# An antibody Fv against a Hexamita phospholipid scramblase

The starting design is an antibody Fv set against a phospholipid scramblase from Hexamita inflata, possibly just one domain of it.

Target: MMVQKFYMQEKVFGFQNEFFIKNELGQDCFVVFSKLFSLAQKHSLLNCQRQELLSVENKLFSWLPTFYVKQNEQLLLTIKQECTCMSQELTITGTKNWKVLGDYFAHDFQIFENGQVVARISKAWFSWGDSFLIEVYYAQPEYVIAVVMAIHRIIEQQRRNSSNSMM

Starting design: VH: QVQLVQSGAEVKKPGASVKLSCKASGYTFTDYWINWVRQAPGQGLEWIGRINPNDGETSYAQKFQGRATLTADESTSTAYMELSSLRSEDTAVYFCARQDYLSYYLVIAYWGQGTLVTVSS VL: DIQMTQSPSSLSASVGDRVTITCRASQSVVDYLNWYQQKPGKAPKLLIYAASKLQSGVPSRFSGSGSGTDFTLTISSLQPEDFATYYCQQNLRLPYTFGQGTKVEIK

Predicted starting complex, target first:
Amino acid sequence: MMVQKFYMQEKVFGFQNEFFIKNELGQDCFVVFSKLFSLAQKHSLLNCQRQELLSVENKLFSWLPTFYVKQNEQLLLTIKQECTCMSQELTITGTKNWKVLGDYFAHDFQIFENGQVVARISKAWFSWGDSFLIEVYYAQPEYVIAVVMAIHRIIEQQRRNSSNSMM
Amino acid sequence: QVQLVQSGAEVKKPGASVKLSCKASGYTFTDYWINWVRQAPGQGLEWIGRINPNDGETSYAQKFQGRATLTADESTSTAYMELSSLRSEDTAVYFCARQDYLSYYLVIAYWGQGTLVTVSS
Amino acid sequence: DIQMTQSPSSLSASVGDRVTITCRASQSVVDYLNWYQQKPGKAPKLLIYAASKLQSGVPSRFSGSGSGTDFTLTISSLQPEDFATYYCQQNLRLPYTFGQGTKVEIK
Repeated sequence: MMVQKFYMQEKVFGFQNEFFIKNELGQDCFVVFSKLFSLAQKHSLLNCQRQELLSVENKLFSWLPTFYVKQNEQLLLTIKQECTCMSQELTITGTKNWKVLGDYFAHDFQIFENGQVVARISKAWFSWGDSFLIEVYYAQPEYVIAVVMAIHRIIEQQRRNSSNSMM
Repeated sequence: QVQLVQSGAEVKKPGASVKLSCKASGYTFTDYWINWVRQAPGQGLEWIGRINPNDGETSYAQKFQGRATLTADESTSTAYMELSSLRSEDTAVYFCARQDYLSYYLVIAYWGQGTLVTVSS
Repeated sequence: DIQMTQSPSSLSASVGDRVTITCRASQSVVDYLNWYQQKPGKAPKLLIYAASKLQSGVPSRFSGSGSGTDFTLTISSLQPEDFATYYCQQNLRLPYTFGQGTKVEIK
């Protein structure tokens, strides 16, 4: 078994339409491309040759965050935040059936397939500052990264909601 | 409080089968995986497999695939392990144990008292 | 399968001694490493999970450290009730595997 590690920027500033996901050596491994103010907020995950691997888009007008992961316009995964009082949980259904458990504040999550951990997301330092460290144990990296893209969107939405409530 | 109470000691001949029970109490039986681990006399611990009582999903160590069968009965909150084609090397204490989420890690945390199975001619 | 190797296989120590037990994995288990205590005729008892996290009810003289392939269990001041066999166990990948054990005996 080979543990693959990737770093993704924790905060994306303002008008940035693309950003990179790098390995431990700082080499670009994936590119996230987005049109930040689009209605569905579609983000494309590309390889280094700029070929689209997956896209992630919001479900419009959902009560809880829900994301659709697609490849060639085929729905592969649905990522859904669960409403639970005691834990922070995402359910992934489709081509993969995964559960994500973790703490949005600590930015520490584990992805499970049938009770076996397949990936972990945690907070780390990298050359560009605060990052998600993405450790992939037993999964295709692009599917794990799609889940991380969804988690990132949830965290950013929570920050916006908390800032508005405090005003 | 969490309790796992296992069935009594067994003496078997080679080639026979044994079915061990593990009765759970003090928690919701279907919320936690049950693992089975054995320990031969004077030896270390060996993981056999686990079962999710909610849906019956099982996983086995390769060594036991085809010989061990794990089941669970929701109505009695009891997990079972059946081991077939017994050999003298299967003489061991067999433990059931509940696997918990501790800080989101899946960890074997609560153990039954163990059942001695002796295989001799 | 991930092989877990403990060192030493046994040791003798006196009450009050600092005891260190090591565990090496054949490949990285990250921090998915647990420590158990087992007394003769009893089931194992969880001491440490996630390499360094202390289980509820376990005395603070027990601590764990390490990540990747090399892990350590430390008992800062050995007590009479600590004479037992200790096992490391990885829970990153099925099948779960245990170290061969380290017996801590009275000197």

Nothing here is measured: structures and binding effects alike are computational predictions. Numbering is sequential along each chain, and residues without a VH or VL label are the target's.

VH CDR-H2 meets the N114–G115 loop, while CDR-H3 lies over L101 and F112. VL D31 forms a salt bridge with R120, and the VL loops gather around Y137 and Y138. Each step edits the running best, and its edits are dropped unless said to be kept.

## The VL loops

Problem: Does the variant with VL D31→K, R93→Y and Y96→H show enhanced predicted affinity over the start?

Solution: No, greatly diminished. No reliable pose emerges. VL K31 would put a positive charge beside R120, while VL R93's contact with Y138 and VL Y96's light touch on G115 are also at stake. The blame cannot be apportioned.

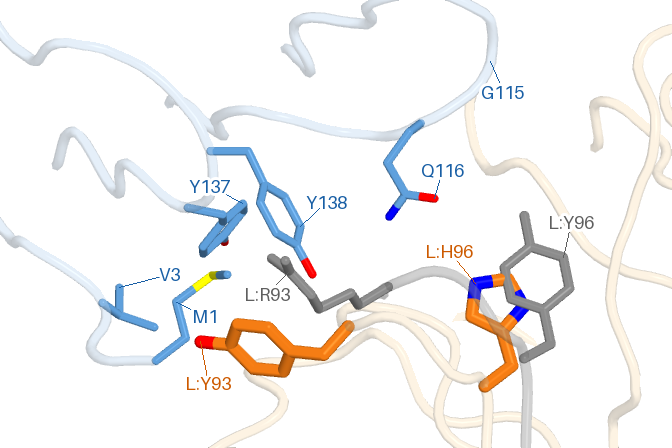
VL R93→Y and Y96→H near G115, Q116 and Y138, with old side chains gray, new ones orange and target residues blue. Here and below, any dashes link polar atoms that lie close in one sampled model; the text goes by what most predictions agree on, which may be fewer bonds.

Problem: Is predicted binding lower or higher after VL R93→Q alone?

Solution: Much lower. Again the complex cannot be placed with confidence. The arginine rests against Y138, so its reach or its charge, which suits an aromatic ring, may matter.

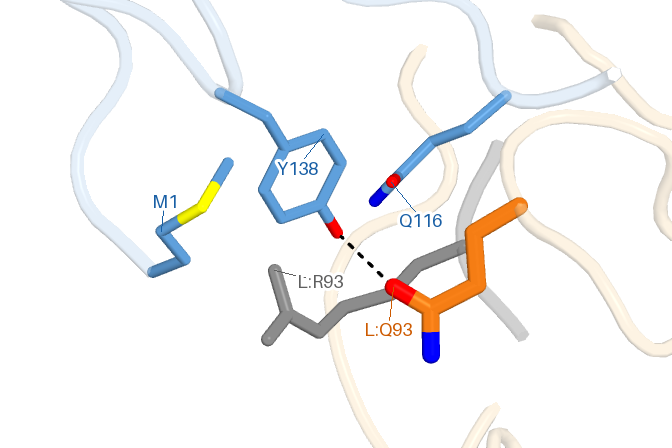
VL R93→Q with M1, Q116 and Y138.

Problem: Tell me if VL L94→V compromises modelled binding.

Solution: It doesn't; it strengthens it, and the edit is kept. The leucine only grazes Q116, whereas the valine hydrogen-bonds to it through its own backbone. A smaller side chain probably lets the loop approach.

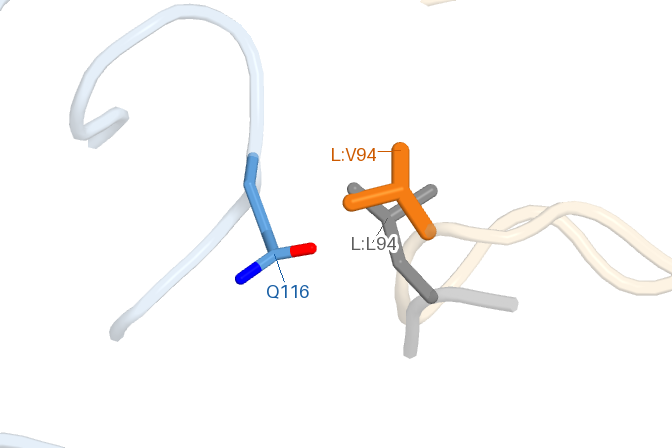
VL L94→V beside Q116.

## Around Q110 and R120

Problem: Is combining VH R50→F, VH S103→T and VL Y32→F harmful or helpful to predicted binding?

Solution: Neither, apparently. VH F50 rests on N114 and G115 instead of bonding to their backbone, and VH 103 stays out of steady contact. VL F32 loses Q110 but meets R120. New hydrogen bonds from VL L92 to V117 and VL Y96 to G115 may offset the losses, which include VH Y105's bond to R120.

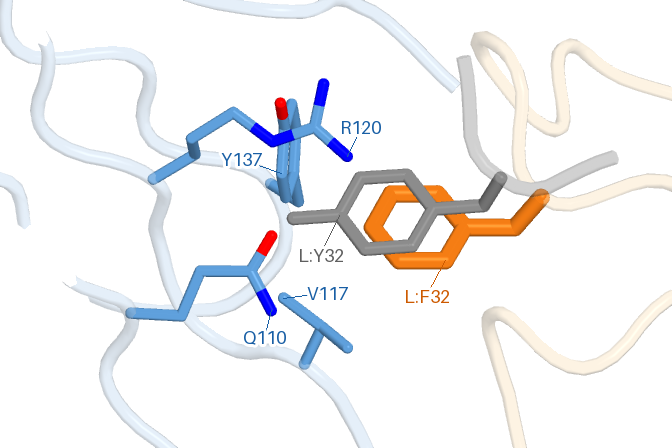
VL Y32→F among Q110, V117, R120 and Y137.

Problem: Could you tell me whether VL Y32→F by itself loses or gains predicted affinity?

Solution: It loses a great deal. The ring still lies against V117 and Y137, but the hydrogen bond and packing with Q110 vanish without replacement. In this setting the hydroxyl seems important.

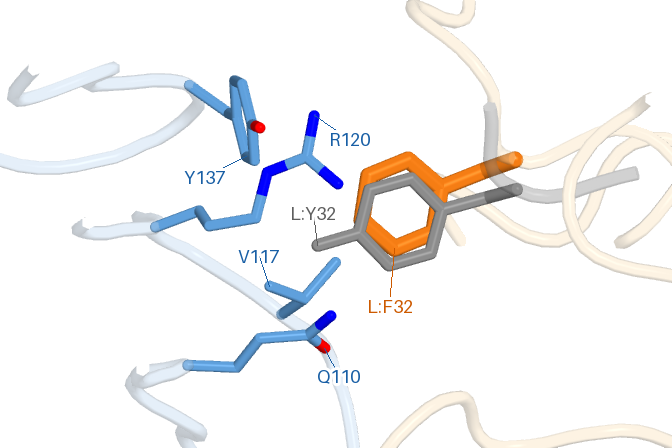
VL Y32→F alone, with Q110, V117, R120 and Y137.

Problem: Does VL Y32→F together with VH Y104→H and Y105→K enhance predicted affinity?

Solution: Yes, and all three are kept. The pose shifts. VH H104 leaves S87, L101 and G102 to hydrogen-bond with D108 and lie against Q110 and R120. VH K105 gives up the R120 bond and merely brushes Q110. VL F32 sits against R120 and Y137, and VH D55 gains a salt bridge with K99. The new arrangement apparently accommodates a phenylalanine that was costly alone.

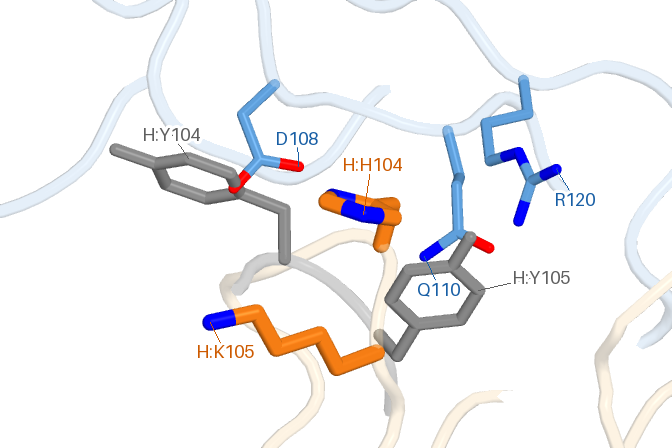
VH Y104→H and Y105→K near D108, Q110 and R120, with the old binder laid onto the new pose.

## CDR-H2 and CDR-L3

Problem: Is predicted binding lower or higher after VH D31→N, N54→S and D55→S?

Solution: Lower. VH N31 gains only a faint touch on M86, and VH 54 has no steady contact either way. VH S55 loses the K99 salt bridge, a plausible cause, though VL R93's hydrogen bond to the V117 backbone also disappears.

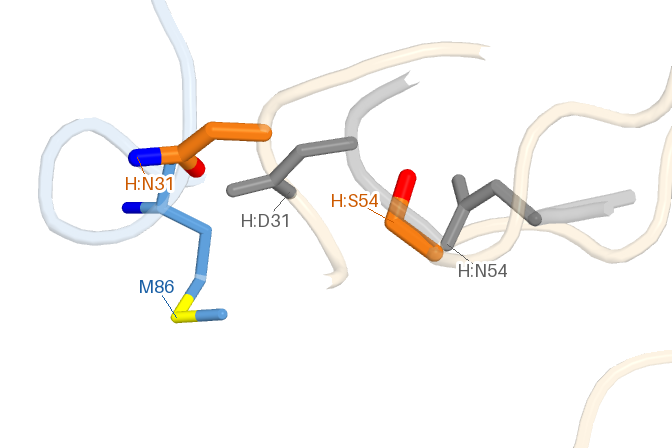
VH D31→N and N54→S, with M86.

Problem: Tell me if VH R50→F, VH Q99→D and VL L92→F together compromise modelled binding.

Solution: They don't; they strengthen it, and all are kept. The pose shifts again. VH F50 trades a hydrogen bond to G115 for packing against N114 and G115, where a flat ring plausibly suits the exposed glycine. VL F92 leaves M1, retains Y137, and adds packing and a backbone-to-backbone hydrogen bond with V117. VH 99 has no steady contact before or after. VH E57 and T58 gain bonds to N114, but no single edit can claim the credit.

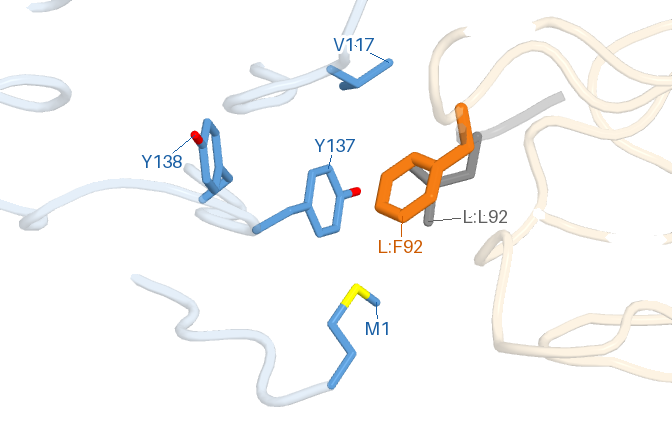
VL L92→F with M1, V117, Y137 and Y138.

Problem: Is VL N91→F harmful or helpful to predicted binding?

Solution: Harmful, apparently. The asparagine skims G115 and V117, the ring only V117. VH W33 gains contacts, but VH K105 loses D108 and Q110, suggesting that the added bulk disturbs CDR-H3 indirectly.

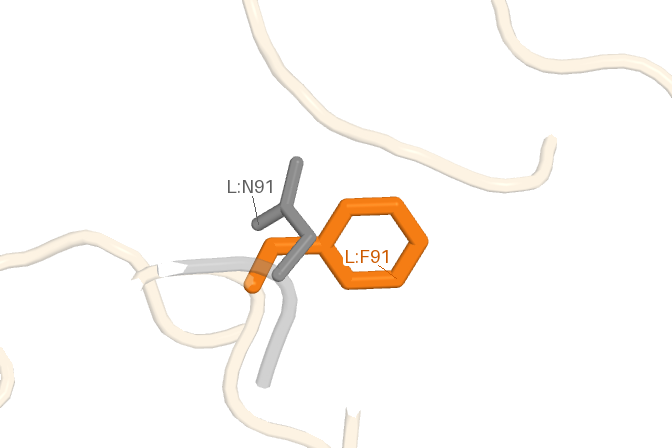
VL N91→F, with no target residue close enough to draw.

Problem: I'd be thankful to hear whether VH E57→L, VL D31→R and VL Y96→F together lose or gain predicted affinity.

Solution: They lose heavily, leaving no dependable pose. Each removes a polar partner: VH E57 for K99 and N114, VL D31 for R120, and the VL Y96 hydroxyl for the G115 backbone. Any of these could be responsible.

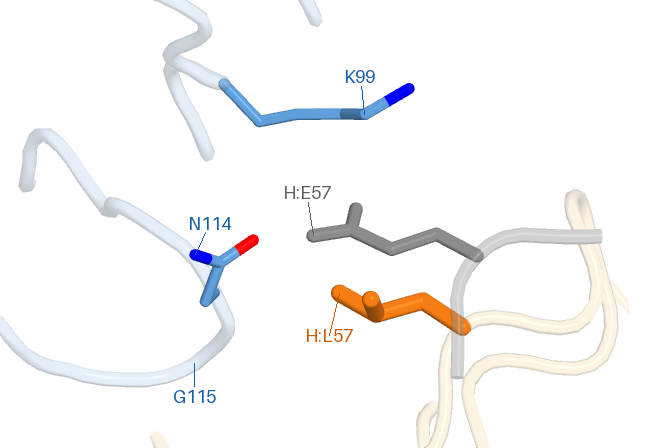
VH E57→L beside K99, N114 and G115.

Problem: Does VL V94→Y show enhanced predicted affinity over the running best?

Solution: No, sharply diminished. The valine nestles against G115 and Q116, while the tyrosine yields no trustworthy pose. Since valine also beats leucine, space here is probably tight.

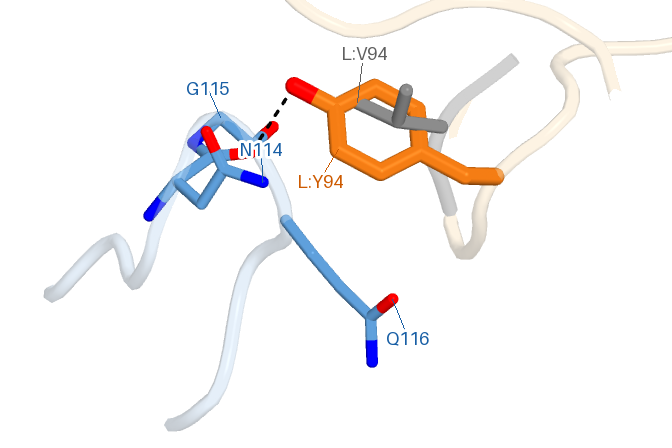
VL V94→Y with N114, G115 and Q116.

## CDR-H3 and the CDR1 loops

Problem: Is predicted binding lower or higher after VH D31→R, VH Y101→V and VL V30→L?

Solution: Lower. VH R31 swaps a hydrogen bond to the M86 backbone for contact along T84–M86, and VL L30 adds M1 while retaining Y137. But VH V101 loses the tyrosine's hold on S87 and L101, and VH K105 lets go of D108 and Q110. Gains at the rim seem not to repay these losses.

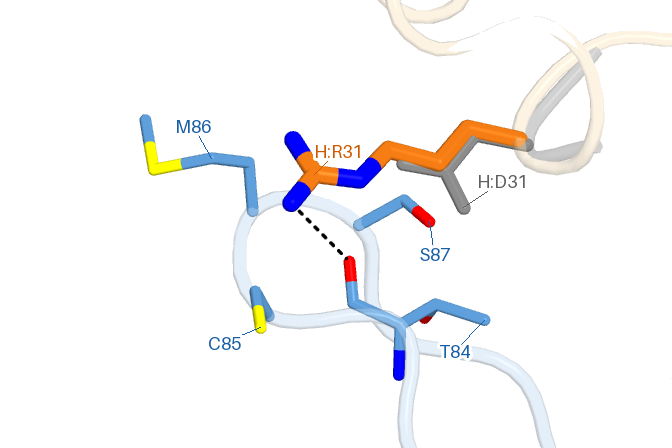
VH D31→R along T84, C85, M86 and S87.

Problem: Tell me if VH K105→F compromises modelled binding.

Solution: No, binding is predicted to stay intact, though without a gain the lysine stays. It now stretches across L101, G102, Q110 and F112 and forms a salt bridge with D108. The ring covers L101, D108, F109 and Q110, so packing can apparently stand in for the charge pair.

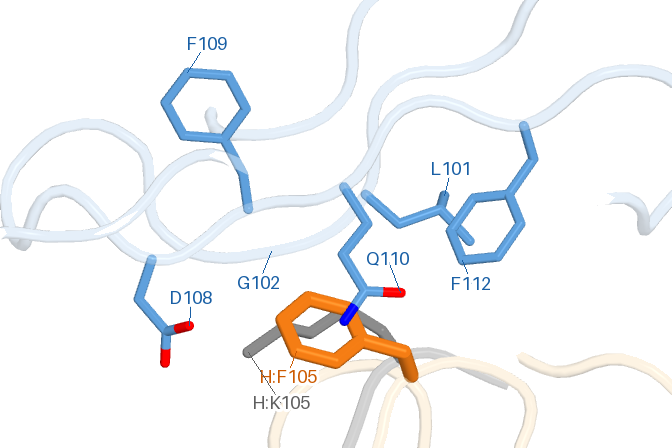
VH K105→F over L101, D108, F109 and Q110.

Problem: Is restoring the tyrosine, VL F32→Y, harmful or helpful to predicted binding?

Solution: Very harmful, apparently. The Q110 hydrogen bond returns, but the ring leaves R120 and Y137. VH K105 loses D108 and Q110 and ends up near the like-charged R120. The better residue at VL 32 seems to depend on the surrounding loops.

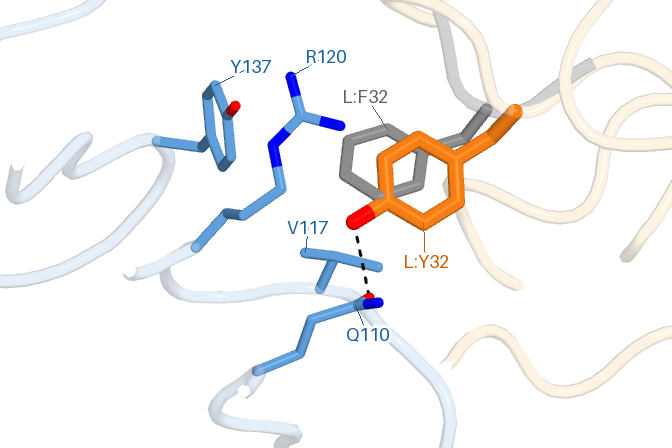
VL F32→Y among Q110, V117, R120 and Y137.

## The whole interface

The best design carries VH R50→F, Q99→D, Y104→H and Y105→K with VL Y32→F, L92→F and L94→V. It is predicted to bind far better than the start, with a confidently modelled interface.

Final design: VH: QVQLVQSGAEVKKPGASVKLSCKASGYTFTDYWINWVRQAPGQGLEWIGFINPNDGETSYAQKFQGRATLTADESTSTAYMELSSLRSEDTAVYFCARDDYLSHKLVIAYWGQGTLVTVSS VL: DIQMTQSPSSLSASVGDRVTITCRASQSVVDFLNWYQQKPGKAPKLLIYAASKLQSGVPSRFSGSGSGTDFTLTISSLQPEDFATYYCQQNFRVPYTFGQGTKVEIK

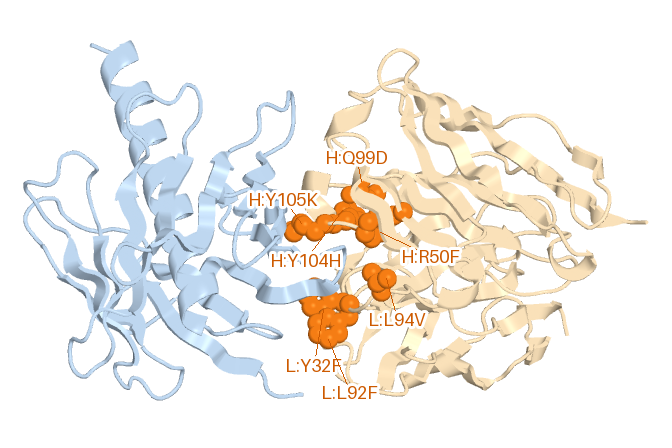
The final complex, target pale blue and binder pale orange, with side chains that differ from the start as orange spheres.

The predictions favor a close fit around N114–V117: a small side chain at VL 94, arginine at VL 93, and tyrosine at VL 96 bonding to G115. Phenylalanines at VH 50 and VL 92 suit this region too, though neither is tested alone. Acids at VH 55 and 57 face K99, and another at VL 31 faces R120; their support likewise comes from combined edits.

Across L101, D108 and Q110, the predictions accept lysine or phenylalanine at VH 105, with VH Y101 and L106 covering L101 alongside. VL 32 favors tyrosine with the original CDR-H3 and phenylalanine in the final arrangement. They disfavor bulky rings at VL 91 and 94, glutamine at VL 93, and combinations that remove the acids facing K99 or R120.